Designing a nanobody against a DUF4864 protein

The target is a DUF4864 domain-containing protein from Rhodobacterales, possibly just one domain of it. The binding site spans a group of helices and neighboring strands. Our binder is a nanobody of 116 residues, numbered sequentially rather than by an antibody scheme.

Target sequence: MRFLKILAIVAVMNPLVAQAQVGDQARAYGALERTVLGQMEAFRDGDLTAAFEFASDDIQRYFGSPEVFGMMVARGFSMVVDPEDVTFLDNRPEGRSVWQKVLVKSKSGESFVLDYELVPDSEGWKINAVLPVPASGLSA

Starting nanobody: QVQLQESGGGLVQPGGSLRLSCAASGDISRILFMGWYRQSPGKQRELVATISNLGATFHVYSVKGRFTISRENAKNAWYLQMNSLKPEDTGVYYCHALLRGRGGSWGQGTQVTVSS

Computed backbone of the complex, before any changes:
């Protein structure tokens, strides 16, 4: 009974705000999805500097340059460089991060489920990890 | 928290070999990449080689074919095998872990000196 009263108070919230939130989600990709797609588009365009800027500052300091970063991505994660198709699946929070699953179809026809860690910073969301699901997501 | 400790540095003649070891402790499951970096006198620390938690490796051009990064899963240890050492390989060598959930960890460094 008390929880129903709390829900009723929340349900009295402005329906226009709720409709606007739904409309924004249906209208276009959200900030997480735009971050992932933006980096993939940069890779597809061969713009390693732009692709590097989507990476977290931790990644940027680790690799030191867009060229080293790009070569490591090409060797380990070639499916994100020029995917045929990209589908966003569920996501979940973990601390301050959000983990976004992404279904990627390569141009060779292979499908991969990738788990992207997006971290917040002053400029929005940055990509801090990409792990294939389920085998490659484990740290030894 | 991830703690790293390097070992295996020393003085070696040109053409010689050394094997550096990086032992990791703490929250090992957070490690996404392990890299070896070197700092020559008066220069910035630079990446030499890296290995992902999936085993994909990268070596910079100046060491490709001479250095090999590897991991021993059972020991939570990473290695840099350095062969055909040259005087320009002299420097302090560090291991560095890139972590999920932001952050990184550095070892204290081990000196490698290649001279007659």

Every structure and outcome here is a computed prediction, with no affinity measurement behind it. Each design is built from and compared with the best so far, called the template. Replacements are always in the binder.

We begin with F to I at position 33 in CDR1, plus H to I at 96 and R to N at 100 in CDR3. F33 rests against target Y62, F63 and M72, and H96 against Y62. R100 lies on target W99 and forms a salt bridge with E94, though near the like-charged R92. The combination is predicted to diminish binding sharply. No reliable pose emerges. Losing two rings beside target Y62 may matter, but the three effects cannot be separated.

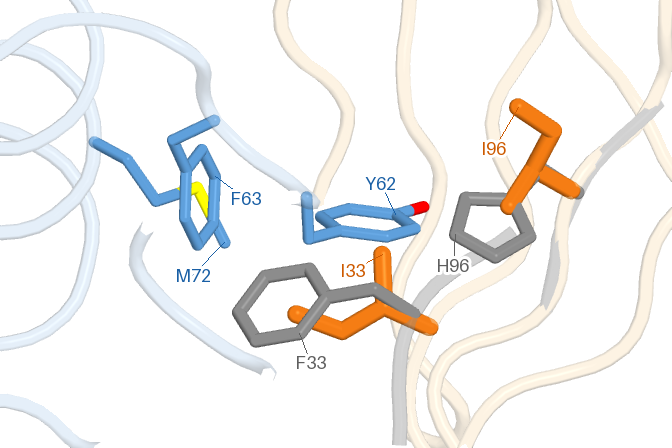
F to I at 33 and H to I at 96 near target Y62, F63 and M72, with old side chains gray, new ones orange and target residues blue. Each close-up shows one of several predicted models, with close polar atoms joined by dashes; only those that persist from model to model count as bonds in the text.

The starting template next receives I to T at position 31, R to W at 102 and G to N at 103. I31 has no stable contact, R102 forms salt bridges with target D57 and D58, and the G103 backbone hydrogen-bonds to D58. These replacements are predicted to be very harmful. The model cannot place the binder confidently, so any crowding near target D58 is conjecture.

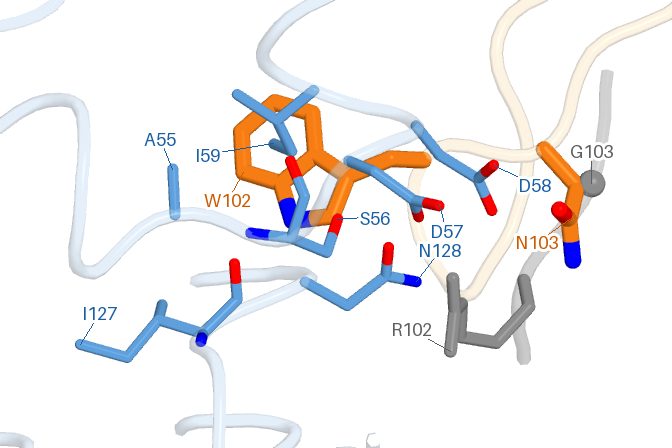
R to W at 102 and G to N at 103, overlaid on the template's pose near target D57, D58 and N128.

Consider A to M at position 56 in CDR2, where alanine only grazes target M72 and G76. This is predicted to boost binding, and the design becomes the template. Methionine settles against both residues, probably because its flexible, nonpolar chain spans a gap that alanine leaves here.

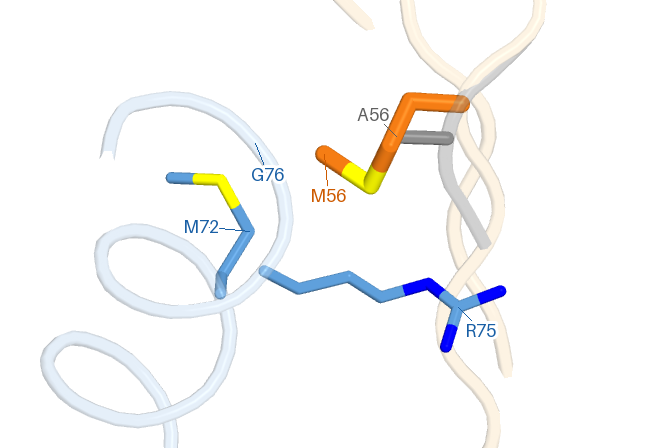
A to M at 56, with target M72, R75 and G76.

Now take R to Y at position 100, the arginine near target R92, E94 and W99. The replacement is predicted to be harmful. Tyrosine contacts target W99, A129 and L131 but cannot form the salt bridge, and binder L99 loses its backbone hydrogen bond to target N128. The added packing apparently fails to make up for a disturbed loop.

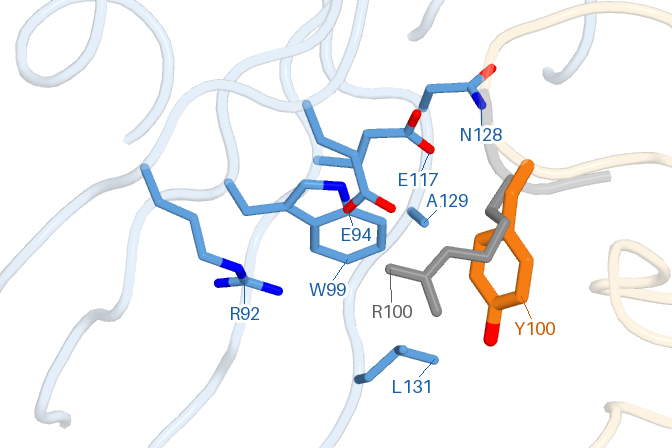
R to Y at 100, with target R92, E94, W99, A129 and L131.

Next door is L to F at position 99, whose backbone makes that bond to target N128. Phenylalanine is predicted to diminish binding. It hardly reaches N128, and although binder G101 takes over the bond, binder R102 loses its salt bridge to target D57. The ring may be shifting CDR3.

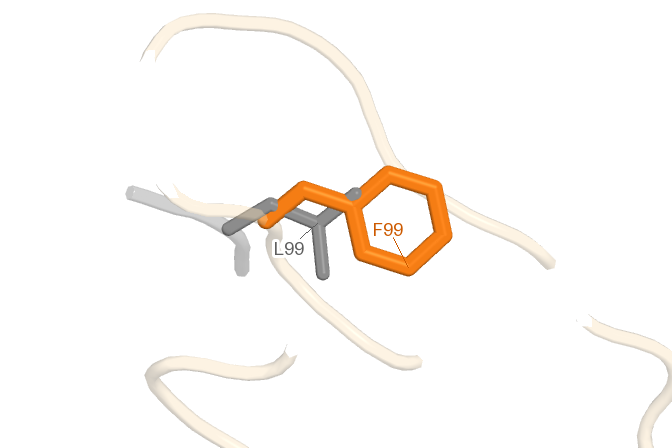
L to F at 99, with no target residue near enough to draw.

The M56 template now takes M to A at position 56, F to A at 58 and R to G at 102. M56 touches target M72 and G76, F58 touches V68 and M71, and R102 pairs with D57 and D58. Together they are predicted to be helpful, and this becomes the template. A56 meets target R75, A58 meets M71 and M72, and G102 makes little contact. Binder F33 gains target F77 and binder S52 gains M72, while R100 loses its salt bridge. Smaller side chains may let the binder sit differently on the helices, though no single replacement can be credited.

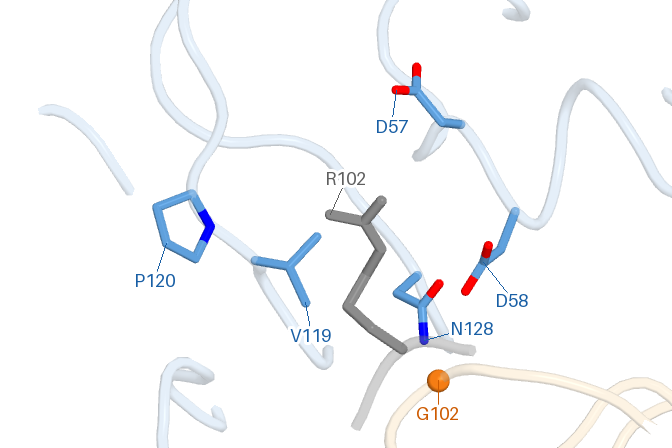
R to G at 102, with target D57, D58, V119 and N128.

To this we apply A to Q at position 56, T to A at 57 and G to T at 102. A56 leans on target R75, the T57 backbone hydrogen-bonds to it, and G102 brushes D58 and N128. The set is predicted to diminish binding greatly. Q56 bonds to the target G76 backbone, but the bond to R75 disappears, as do binder S52's contact with M72 and binder A58's with M71. One new hydrogen bond may not repay a looser CDR2, but the cause is unresolved.

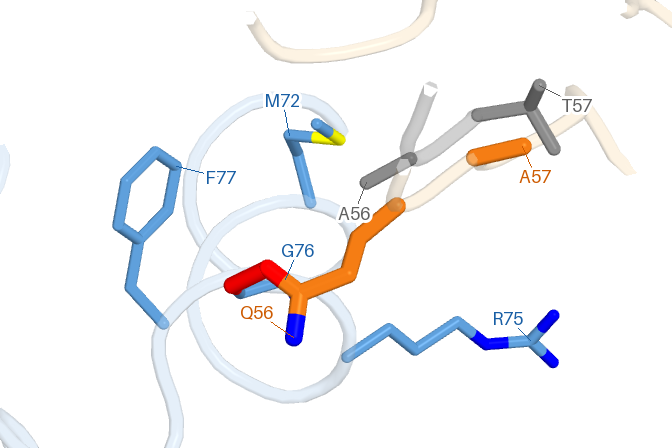
A to Q at 56 and T to A at 57, with target M72, R75, G76 and F77.

Another design makes only T to N at position 57, the residue bonded to target R75. It is predicted to be harmful. The backbone bond survives, and the contacts offer no clear explanation.

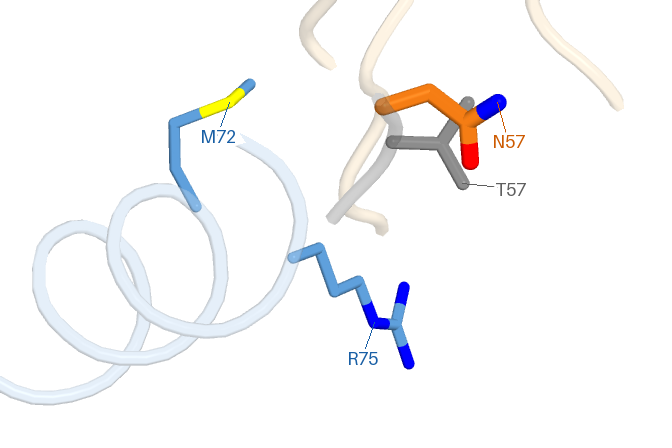
T to N at 57, with target M72 and R75.

Then comes T to I at position 50 in CDR2. Threonine hydrogen-bonds to target Y62 and nestles against Y62 and F63. Isoleucine is predicted to diminish binding severely, leaving no dependable pose. It is larger and lacks the hydroxyl, so it probably both crowds the tyrosine and deprives it of a polar partner.

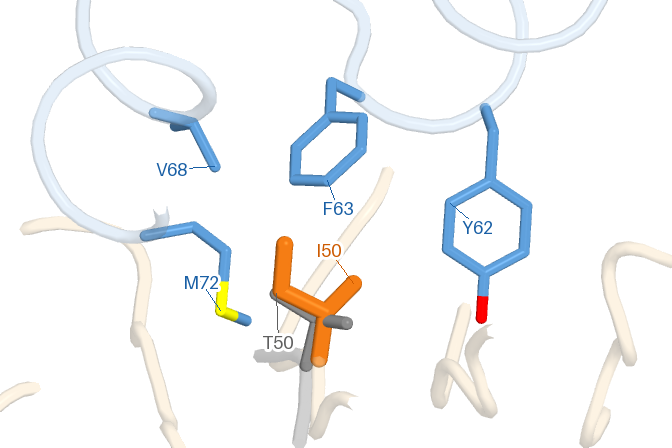
T to I at 50, with target Y62, F63, V68 and M72.

With G to S at position 103, we revisit the backbone bonded to target D58. Serine is predicted to be harmless, without a gain, so the template stays. It makes no lasting contact, and binder L98 loses target D58 and I59, while binder H59 gains M71. The bond at 103 therefore seems dispensable.

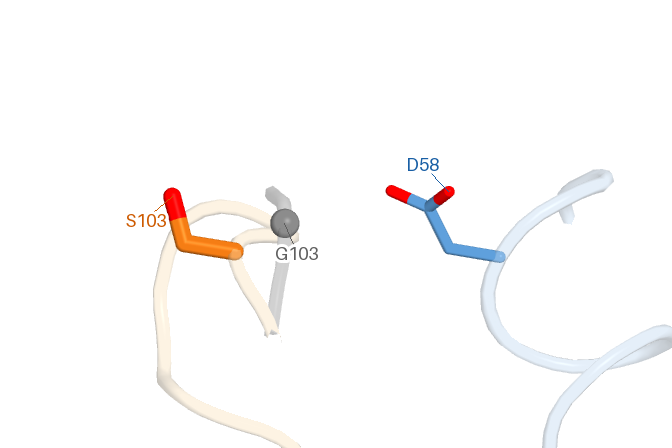
G to S at 103, with target D58.

We turn to A to I at position 58, where alanine sits against target M71 and M72. Isoleucine is predicted to boost binding, giving a new template. It reaches target V68, M71, M72 and R75, and binder R100 regains its salt bridge. A branched aliphatic chain likely fills this largely nonpolar patch better than a methyl group.

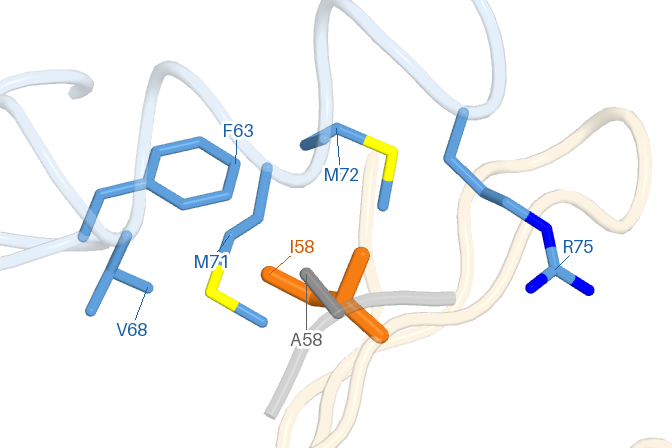
A to I at 58, with target V68, M71, M72 and R75.

In this template, try T to K at position 57, which now only skims target R75. The replacement is predicted to leave binding about the same and is not kept. Lysine also makes only glancing contact, suggesting that its charge stays clear of the arginine.

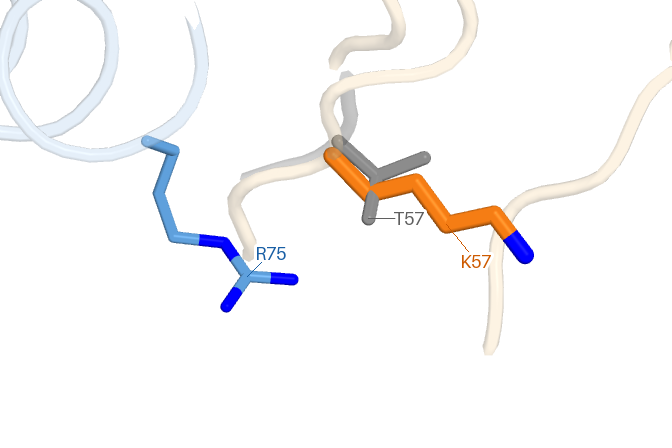
T to K at 57, with target R75.

T to R at position 57 alters the same lightly touching residue. It is predicted to be harmless, and threonine stays. Arginine scarcely meets target R75, which suggests that this side chain contributes little directly.

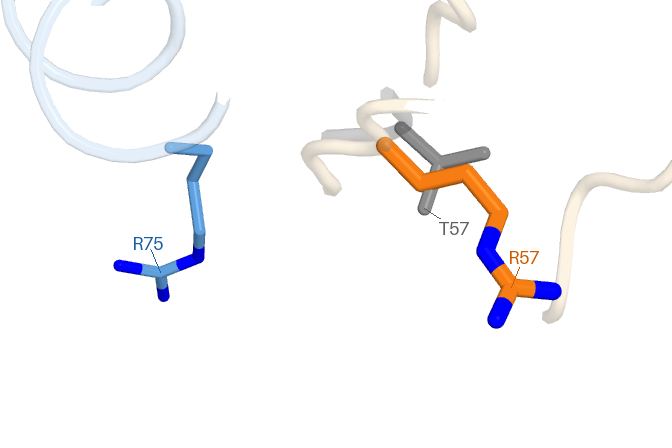
T to R at 57, with target R75.

Elsewhere in CDR2 is L to F at position 54, where leucine rests on target P132. Binding is predicted to be essentially unchanged, so leucine remains. The ring adds target G76 and F77, but binder S52 and A56 lose M72 and R75 respectively. The gains and losses plausibly cancel.

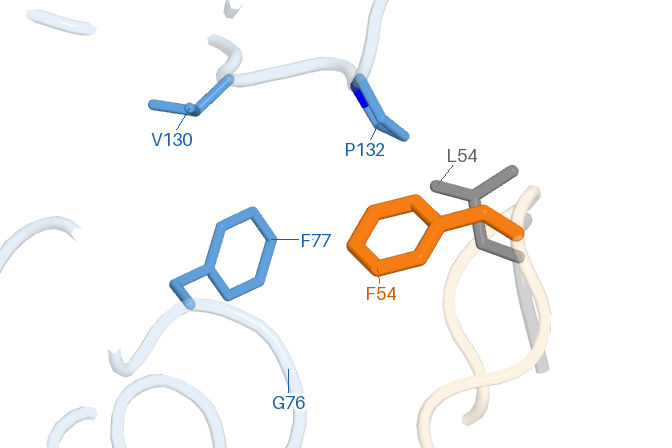
L to F at 54, with target G76, F77 and P132.

Now combine M to Y at position 34, T to I at 57 and R to P at 100. The M34 backbone bonds to target Y62, T57 grazes R75, and R100 engages E94 and W99. This design is predicted to be very harmful. The backbone bonds from binder positions 34 and 35 to Y62 both vanish. P100 keeps target W99 but loses E94, which binder R30 picks up, and I57 remains peripheral. A weakened hold on Y62 is a plausible cause, though no replacement is isolated.

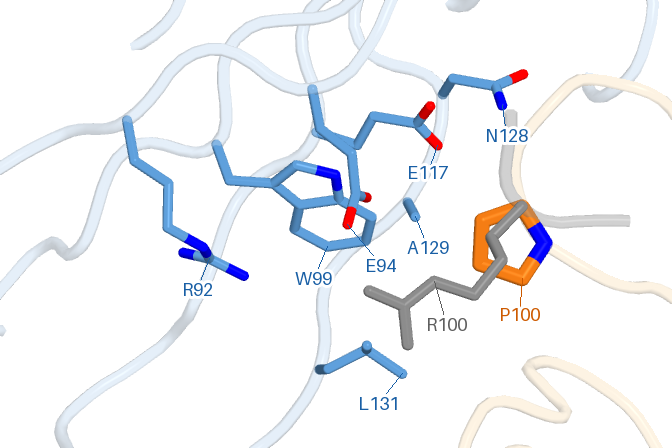
R to P at 100, with target R92, E94 and W99.

The best design is thus the template carrying I58. It differs from the start only by F to I at position 58 and R to G at 102, yet is predicted to bind far better, with a confidently modelled interface.

Final nanobody: QVQLQESGGGLVQPGGSLRLSCAASGDISRILFMGWYRQSPGKQRELVATISNLGATIHVYSVKGRFTISRENAKNAWYLQMNSLKPEDTGVYYCHALLRGGGGSWGQGTQVTVSS

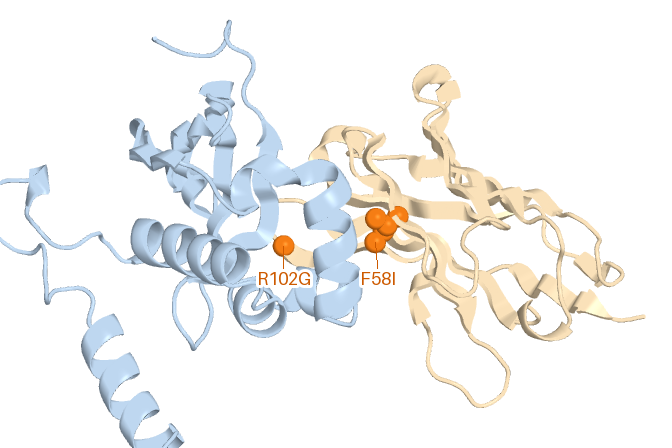
The final complex, with the target pale blue, the binder pale orange and the changed side chains as orange spheres.

The predictions favor a binder that surrounds target Y62, with backbone hydrogen bonds from positions 34 and 35, a small hydroxyl-bearing side chain at 50, and packing from F33, Y37, H96 and L98. They favor a branched hydrophobic residue at 58 against target V68, M71, M72 and R75. Arginine at 100 suits target E94 and W99, while glycine serves at 102 despite giving up two salt bridges. Binder positions 54, 57 and 103 allow some variation without predicted gain. The predictions argue against isoleucine at 50, asparagine at 57, the aromatic replacements tried at 99 and 100, and combinations that disturb the contacts around target Y62.